Design notes on an antibody Fv against a putative pterin-4-alpha-carbinolamine dehydratase

The starting design is an antibody Fv that sits across helices of a bacterial putative pterin-4-alpha-carbinolamine dehydratase and reaches the neighbouring strand and loops. Every structure and outcome here is a computed view of the interface, with nothing measured at the bench.

Target: MVGRRGQEGAMAADEDTIEPPHGWELTGDRLHRELEFADFTEAFAFMTRVAAEAERMDHHPDWSNSYNTVTIDLVSHDAGGLTSRDQALAEAINSLVDAPDDV

Starting design: VH: EVQLVQSGAEVKKPGASVKVSCKASGYTFTKSYMSWVRQAPGQRLEWMGYINPSSGETKYNEKFTGRVTITRDTSASTAYMELSSLRSEDTAVYYCARDKPSSAYSLNGVFDYWGQGTLVTVSS VL: DIQMTQSPSSLSASVGDRVTITCRASQDVDGLVNWYQQKPGKAPKLLLYYMGKLQSGVPSRFSGSGSGTDYTLTISSLQPEDFATYFCQQALVAPYTFGGGTKVEIK

In silico complex, binder last:
């Protein structure tokens, strides 16, 4: 594959070497993350804040909620795989919570 | 016990800059975002921005973009807010405030502990 | 930016009274409203977050309700230590914005 958006900012766009943003797992053609909150109120508050970001960015997750757990998959359905919009939304979601500890 | 201790009051001339410090103790400094909020006399509270002390990532209220810089020193458990090109309307009490931690996450925009405040007076 | 409008700007009440303070957001904030108490010369103190969740150490006489754009702080039986200014704040999106405050004074 060619370099990434080569023209868009110094990132290599080699599809088979794309690293997911921290806290996200590359699962097939999707970025996947599961989050567990203290209770439903905090989980739903998080989802509500993600929804506001998704609308602003015009890019929406495939996701579900079970009590205090939120499961998120990011993919660009119109492209049949991942795009920079998925990475941007993953990073916006990370900014709503502490990054997972790298240790 | 969680404490946020801020630097002392400052008197500045228009056009100068001020840097306010906020030393945190009683919790793991890098596990919660830190926000800065100001209150001018008789006015509402205004959120200025936050820092993720782990990564150093910041977000600013657009009202202050270009004049405010938020930084931290993780080894000193201290956050800083610098406001430049001061005007008389910047006279206010400046607070640091912790974004409430819960489980492994920060509830950004929920401010559970506040510093004592730092009065900055800008007068000619 | 989401504007938060509080009413009333001030009220006078007696110990034991039920006090109600309202806050209106310029757009839906979907329950993501926090409430703070501030006494003269002191920093704000968090009372409630996400509409009705009580911060640790805050007495149960404080409660919150609302939906959409309209939110209410209720103090069920006013105590002497409750004479203060109260602020709402939306936590849906940055910039996080505060109401203008409601000063609760002794009658």
């Amino acid at each position: 594959m060619v370099g990434r958006r080569g023209q868009e900012g110094a990132m290599a766009a080699d599809e088979d070497t794309i690293e997911p943003p921290h806290g996200w797992e590359l699962t097939g053609d999707r970025l996947h993350r599961e989050l567990e909150f203290a209770d439903f109120t905090e989980a739903f508050a998080f989802m509500t804040r993600v929804a506001a970001e998704a609308e602003r960015m015009d890019h929406h997750p495939d996701w579900s909620n079970s009590y205090n757990t939120v499961t998120i998959d990011l993919v660009s359905h119109d492209a049949g795989g991942l795009t920079s919009r998925d990475q941007a939304l993953a990073e916006a979601i990370n900014s709503l919570v502490d990054a997972p500890d790298d240790v | 016990e969680v404490q946020l201790v801020q630097s002392g009051a400052e008197v500045k001339k228009p056009g100068a800059s001020v840097k306010v410090s906020c030393k945190a103790s009683g919790y793991t400094f890098t596990k919660s975002y830190m926000s800065w909020v100001r209150q001018a006399p008789g006015q509402r509270l205004e959120w200025m921005g936050y820092i993720n002390p782990s990564s150093g990532e910041t977000k600013y209220n657009e009202k202050f973009t270009g004049r405010v810089t938020i930084t931290r020193d993780t080894s000193a458990s201290t956050a800083y807010m610098e406001l430049s090109s001061l005007r008389s309307e910047d006279t206010a009490v400046y607070y640091c405030a912790r974004d409430k931690p819960s489980s492994a996450y920060s509830l950004n925009g929920v401010f559970d502990y506040w510093g004592q405040g730092t009065l900055v007076t800008v007068s000619s | 930016d989401i504007q938060m409008t509080q009413s009333p700007s001030s009220l006078s009440a007696s110990v034991g009274d039920r006090v109600t303070i309202t806050c209106r957001a310029s757009q839906d904030v979907d329950g993501l409203v926090n409430w703070y108490q501030q006494k003269p010369g002191k920093a704000p103190k968090l009372l409630l977050y996400y509409m009705g969740k009580l911060q640790s150490g805050v007495p149960s006489r404080f409660s919150g309700s609302g939906s959409g754009t309209d939110y209410t702080l209720t103090i069920s039986s006013l105590q002497p230590e409750d004479f203060a200014t109260y602020f709402c704040q939306q936590a849906l999106v940055a910039p996080y914005t505060f109401g203008g405050g409601t000063k609760v004074e002794i009658k």

Numbering is sequential along each chain, and binder residues are marked VH or VL. VL Asp30, Leu32, Tyr50 and Leu92 cover the helical face formed by target Thr41, Glu42, Ala45, Thr48, Arg49 and Ala52. VL Lys53 forms salt bridges with target Asp39 and Glu42, and VL Tyr96 hydrogen bonds to target Arg49.

In CDR-H3, VH Tyr105 lies against target Leu35, Glu36, Phe37 and Val97, VH Ser102 and Leu107 meet target Glu42, and VH Asn108 links target Arg49 and Ser95 through hydrogen bonds. VH Glu57 also bonds to target Ser95, while VH Tyr33 rests on target Asp98.

The first variant, VL p.Tyr50Pro, gives a large predicted loss. This CDR-L2 tyrosine covers target Thr41, Glu42 and Ala45, and with proline the Fv cannot be placed reliably. Proline removes the aromatic surface and restricts the backbone, either of which could matter. The starting design remains the current lead.

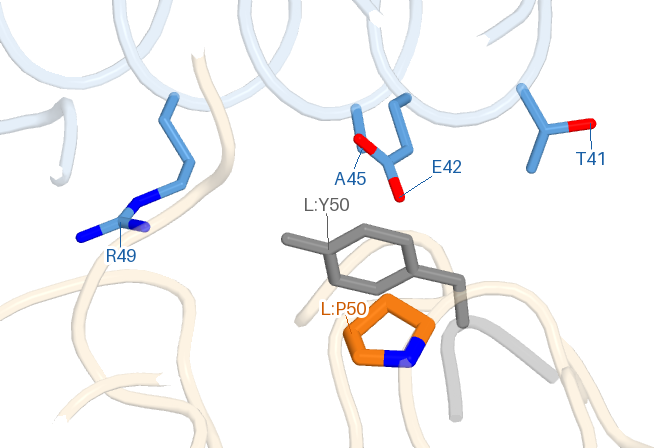
VL p.Tyr50Pro beside target Thr41, Glu42, Ala45 and Arg49, with the old side chain gray, the new one orange and target residues blue. These views use one predicted model apiece and draw its polar contacts as dashes; a bond that most other predictions lack is treated as absent in the text.

VL p.Ala91Leu, in CDR-L3, brings a predicted gain. The alanine only grazes target Arg49, whereas the leucine hydrogen bonds to it through its backbone, so the larger side chain may help by adjusting how the loop sits. Elsewhere, VH Lys31 reaches target Asp101, and VH Asp99 comes against the similarly charged target Asp98. VH Glu57 loses its bond to target Ser95, and VH Ser102 and Leu107 leave target Glu42. The gain is hard to assign to any single contact. This variant becomes the current lead.

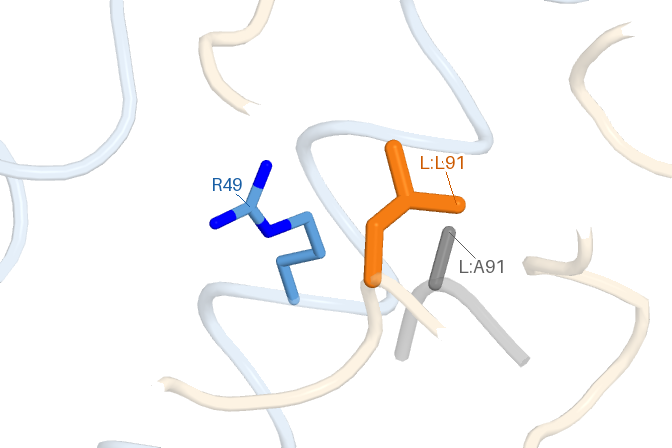
VL p.Ala91Leu beside target Arg49.

With VL p.Leu32Phe, the predicted loss is large. The CDR-L1 leucine fits against target Ala45, Thr48 and Arg49, and the variant has no dependable binding arrangement. Both side chains are hydrophobic, which suggests that the rigid, larger ring has an unsuitable shape for this part of the helix. Leucine stays.

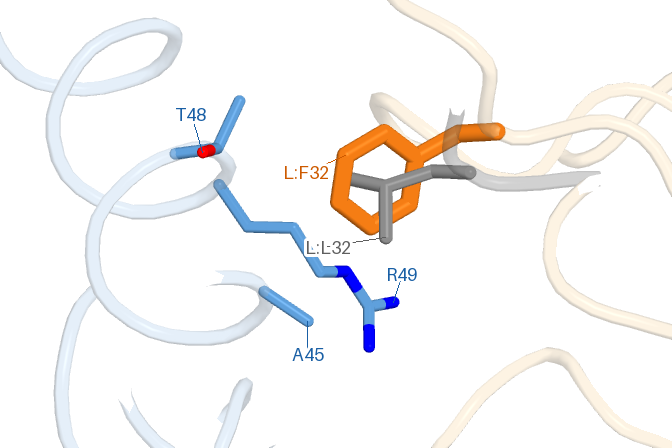
VL p.Leu32Phe with target Ala45, Thr48 and Arg49.

VH p.Tyr105Trp yields a predicted gain. In the current lead, the tyrosine spans target Leu35, Glu36 and Phe37 as well as target Val97, Ala99 and Pro100, and its backbone bonds to that of target Glu36. Tryptophan keeps all of this and adds target Asp98, while VH Leu107 gains contact with target Leu96. The broader indole ring probably covers the surface between strand and loop more fully. The change is carried forward alongside VL Leu91.

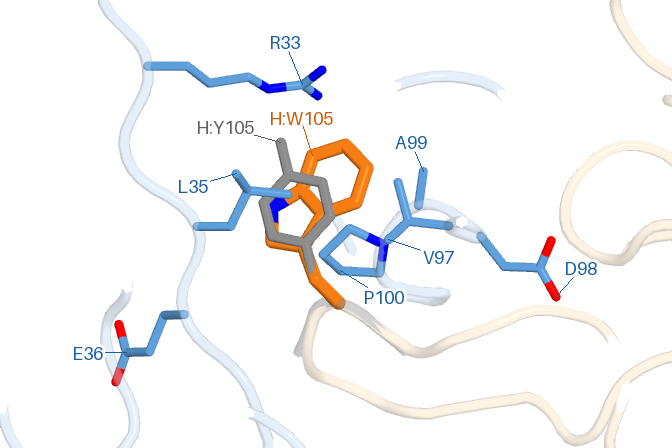
VH p.Tyr105Trp among target Arg33, Leu35, Glu36 and Val97 through Pro100.

VH p.Leu107Phe produces a large predicted loss. This CDR-H3 leucine nestles among target Ala45, Phe46, Arg49 and Leu96. Phenylalanine keeps the latter pair and makes backbone hydrogen bonds to them, but gives up target Ala45 and Phe46. The Fv shifts, and VH Ser102 trades its backbone bond with target Asp101 for a bond to target Glu42. The ring may be too bulky for the space between the helices, and it is not kept.

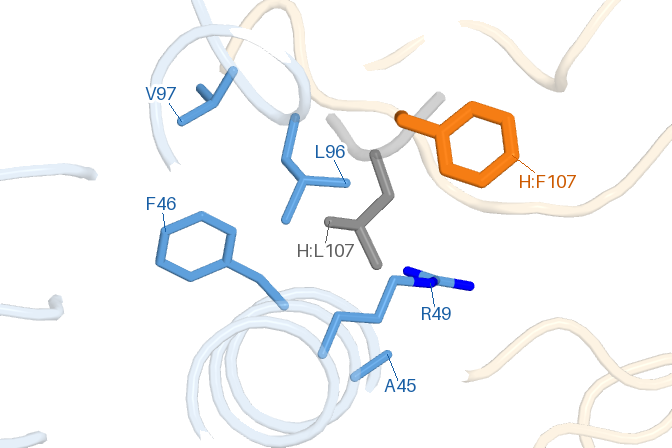
VH p.Leu107Phe with target Ala45, Phe46, Arg49, Leu96 and Val97.

For VL p.Tyr50Glu, the result is a large predicted loss. The tyrosine lies over target Thr41, Glu42 and Ala45, while the glutamate variant finds no trustworthy placement. Repulsion from target Glu42 is plausible, but the missing ring would account for the proline result too. The current lead is unchanged.

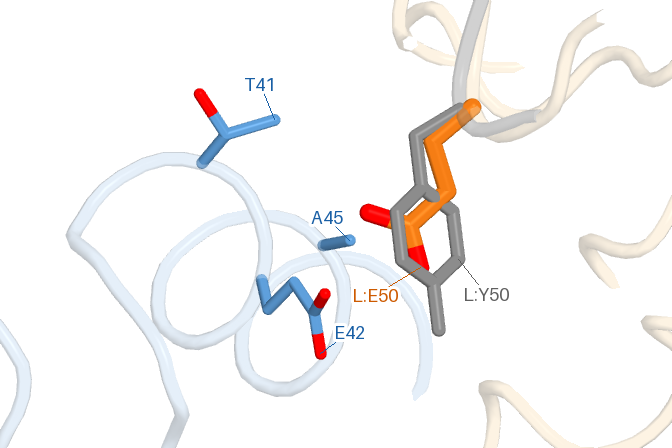
VL p.Tyr50Glu, overlaid on the earlier design's pose, with target Thr41, Glu42 and Ala45.

VH p.Ser106Tyr leads to a large predicted loss. The CDR-H3 serine pairs its backbone with that of target Asp98. Tyrosine pairs with target Leu96 instead and lies along target Asp98, Ala99 and Pro100. As the Fv moves, VH Tyr33 and Asn52 meet target Pro100, but VH Ser102 loses its backbone bond to target Asp101. The new contacts apparently do not make up for the altered backbone pairing, so serine is retained.

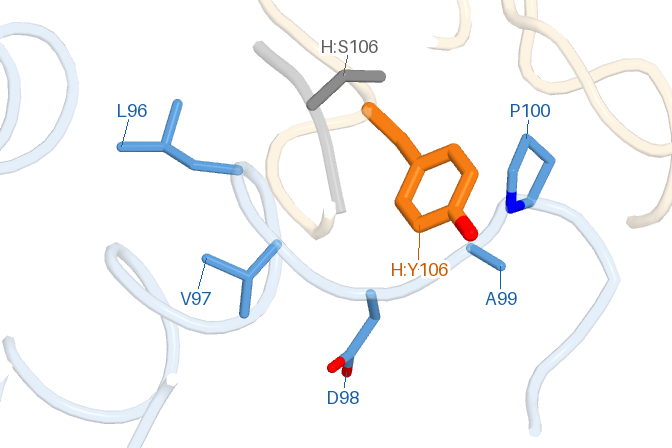
VH p.Ser106Tyr beside target Leu96 through Pro100, with the old binder overlaid on the new pose.

VH p.Asn108Asp comes out as a large predicted loss. In the current lead, the asparagine hydrogen bonds to target Arg49 and the backbone of target Ser95 and Leu96, and also leans on that leucine. With aspartate, no convincing complex emerges. Although similar in shape, aspartate lacks the amide hydrogen bond donor and would probably put negative charge near backbone carbonyls. The change is dropped.

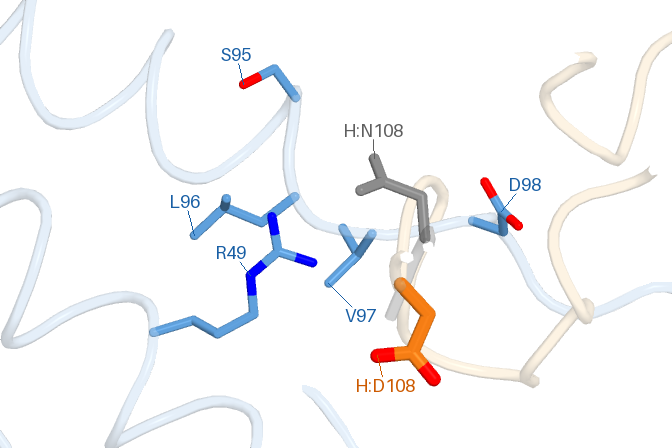
VH p.Asn108Asp, overlaid on the earlier design's pose, with target Arg49 and Ser95 through Asp98.

VL p.Leu92Lys is roughly neutral in the prediction. The CDR-L3 leucine touches target Thr48 and Ala52, whereas lysine merely brushes target Arg49. Giving up those contacts costs little, suggesting that this position contributes little to the modelled interface. The current lead keeps leucine.

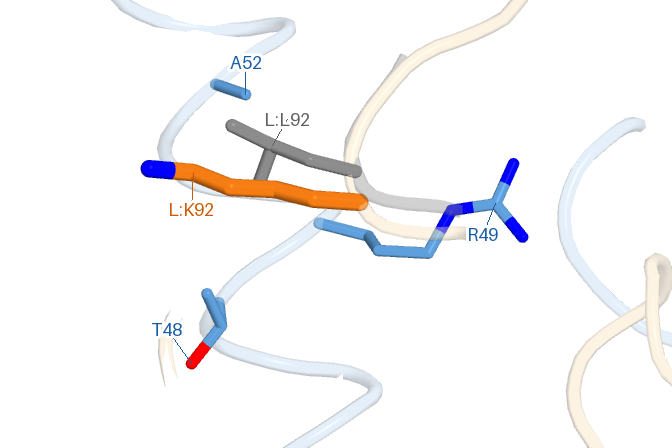
VL p.Leu92Lys with target Thr48, Arg49 and Ala52.

VH p.Asn108Gly incurs a large predicted loss. Glycine preserves the backbone bond to target Arg49 but loses the side-chain bond to it and the links to target Ser95 and Leu96. The Fv slides, bringing VH Tyr33, Asn52 and Pro53 onto target Pro100. Together with the aspartate result, this points to the asparagine amide as an anchor for the loop, and asparagine stays.

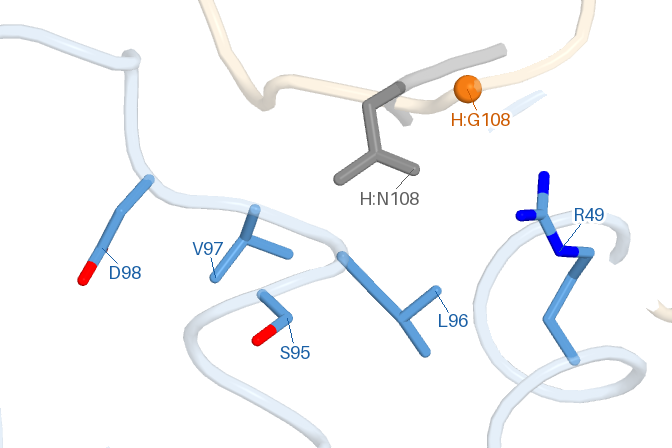
VH p.Asn108Gly with target Arg49 and Ser95 through Asp98.

In CDR-H1, VH p.Lys31Tyr gives a large predicted loss. The lysine hydrogen bonds to the backbone of target Pro100, and the tyrosine variant's position on the target is uncertain. A flexible, positive side chain may suit this acidic tail, which includes target Asp101 and Asp102, better than a neutral ring. Lysine is kept.

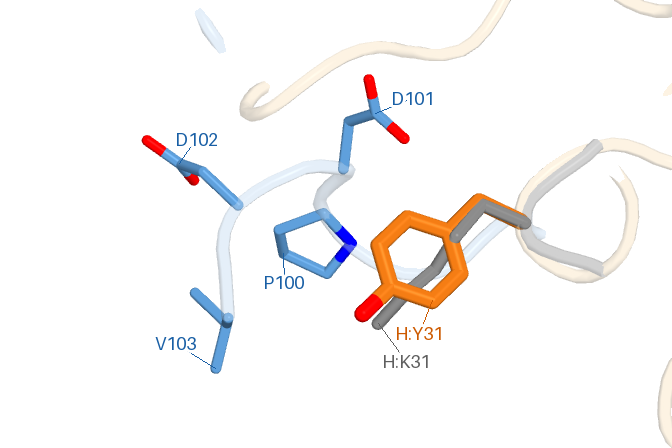
VH p.Lys31Tyr, overlaid on the earlier design's pose, with target Pro100 through Val103.

VH p.Trp105Gly results in a predicted loss. Tryptophan's broad coverage of the strand and loop shrinks to faint contact with target Val97, Asp98 and Ala99. The Fv resettles, with VH Ser103 bonding to the backbone of target Glu36 and Ala38, and VH Ala104 to that of target Glu36. These bonds may offer partial compensation. The order of tryptophan, tyrosine and glycine is not fully tested, but tryptophan's advantage over each suggests that a wide side chain helps. The current lead stands.

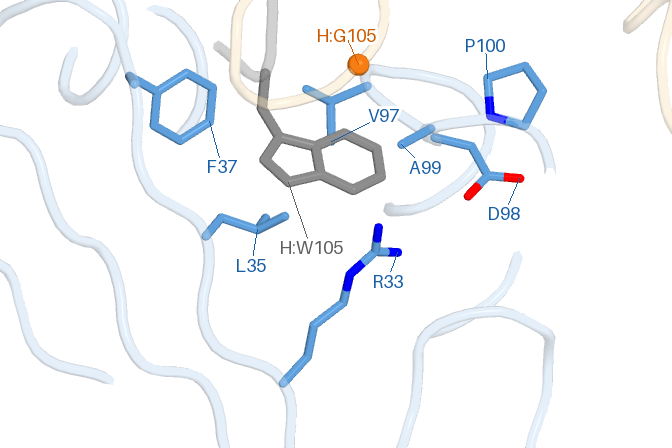
VH p.Trp105Gly among target Arg33, Leu35, Phe37 and Val97 through Pro100.

From VL p.Tyr50Lys comes a large predicted loss. The tyrosine's fit over target Thr41, Glu42 and Ala45 gives way to an unresolved binding arrangement, even though lysine could in principle pair with that glutamate. Since proline and both charges all fare badly, the likely requirement is the tyrosine's flat surface against the helix. Tyrosine remains.

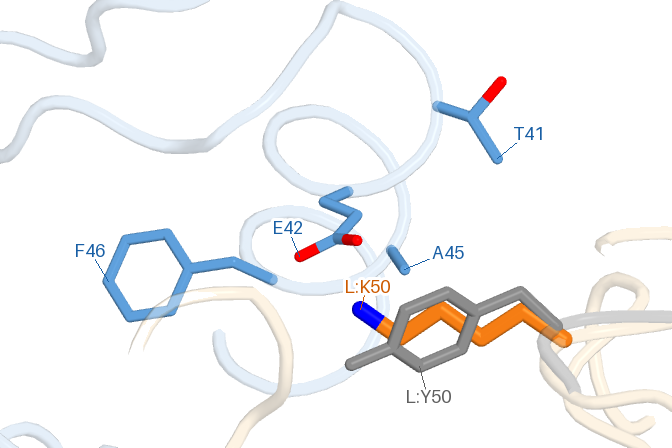
VL p.Tyr50Lys, overlaid on the earlier design's pose, with target Thr41, Glu42, Ala45 and Phe46.

The framework change VL p.Tyr49Asn shows a large predicted loss. This tyrosine makes only glancing contact with target Glu42, yet the asparagine variant cannot be positioned with confidence. Direct contacts do not explain the result, though the ring might support neighbouring binding loops. The change is set aside.

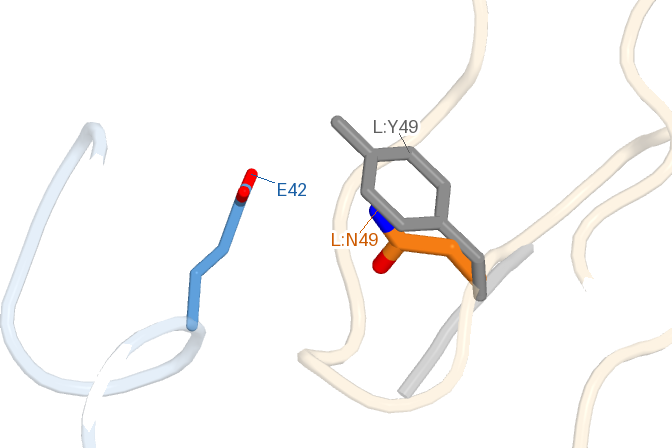
VL p.Tyr49Asn beside target Glu42.

VH p.Tyr33Arg, in CDR-H1, gives a predicted gain. Where tyrosine simply rests on target Asp98, arginine forms a salt bridge with it, hydrogen bonds to the backbone of target Asn94 and Val97, and touches target Ser95. Its positive charge may also ease the close approach of VH Asp99 to target Asp98, which stay near each other but no longer pack together. Elsewhere, VH Thr28 bonds to target Asp101, VH Pro101 meets target Val103, and VH Ala104 meets target Ala38. This variant becomes the current lead.

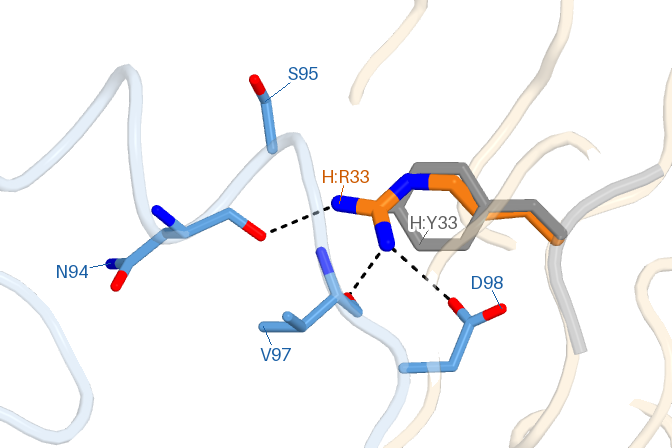
VH p.Tyr33Arg with target Asn94, Ser95, Val97 and Asp98.

The best design overall combines VL p.Ala91Leu, VH p.Tyr105Trp and VH p.Tyr33Arg. It shows a large predicted gain over the start, and its interface is modelled with confidence.

Final design: VH: EVQLVQSGAEVKKPGASVKVSCKASGYTFTKSRMSWVRQAPGQRLEWMGYINPSSGETKYNEKFTGRVTITRDTSASTAYMELSSLRSEDTAVYYCARDKPSSAWSLNGVFDYWGQGTLVTVSS VL: DIQMTQSPSSLSASVGDRVTITCRASQDVDGLVNWYQQKPGKAPKLLLYYMGKLQSGVPSRFSGSGSGTDYTLTISSLQPEDFATYFCQQLLVAPYTFGGGTKVEIK

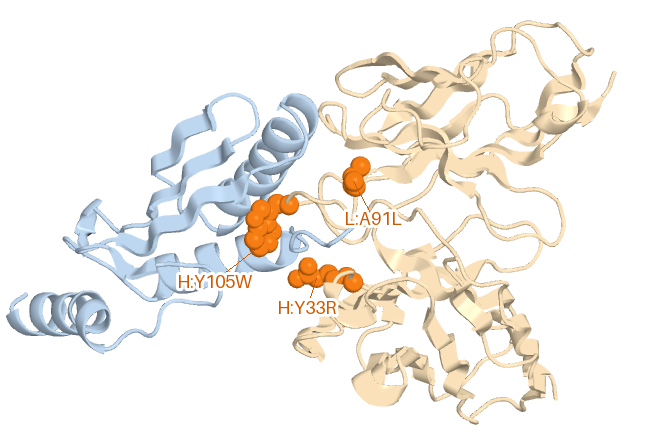
The whole final complex, with the target pale blue, the binder pale orange and side chains that differ from the start as orange spheres.

The predictions favor a binder that covers the helix from target Thr41 to Arg49 while holding the stretch from target Asn94 to Val103. On the helix, they favor tyrosine at VL 50 and leucines at VL 32 and VH 107, with VL Tyr49 retained nearby. Target Arg49 is met by hydrogen bonds from VH Asn108, VL Tyr96 and the backbone of VL Leu91. Along the target's tail, the preferred side chains are a broad aromatic at VH 105, a small serine at VH 106, an amide at VH 108, lysine at VH 31 and arginine at VH 33, facing target Asp98.

The same predictions argue against enlarging VL Leu32 or VH Leu107 to phenylalanine, putting tyrosine at VH 31 or VH 106, removing the VH Trp105 ring or VH Asn108 amide, and replacing VL Tyr50 with proline or a charged residue. VL 92 appears more tolerant, at least of lysine. Every variant that shifts the Fv's pose fares worse despite making new contacts, so the favored changes are those that add to the existing fit.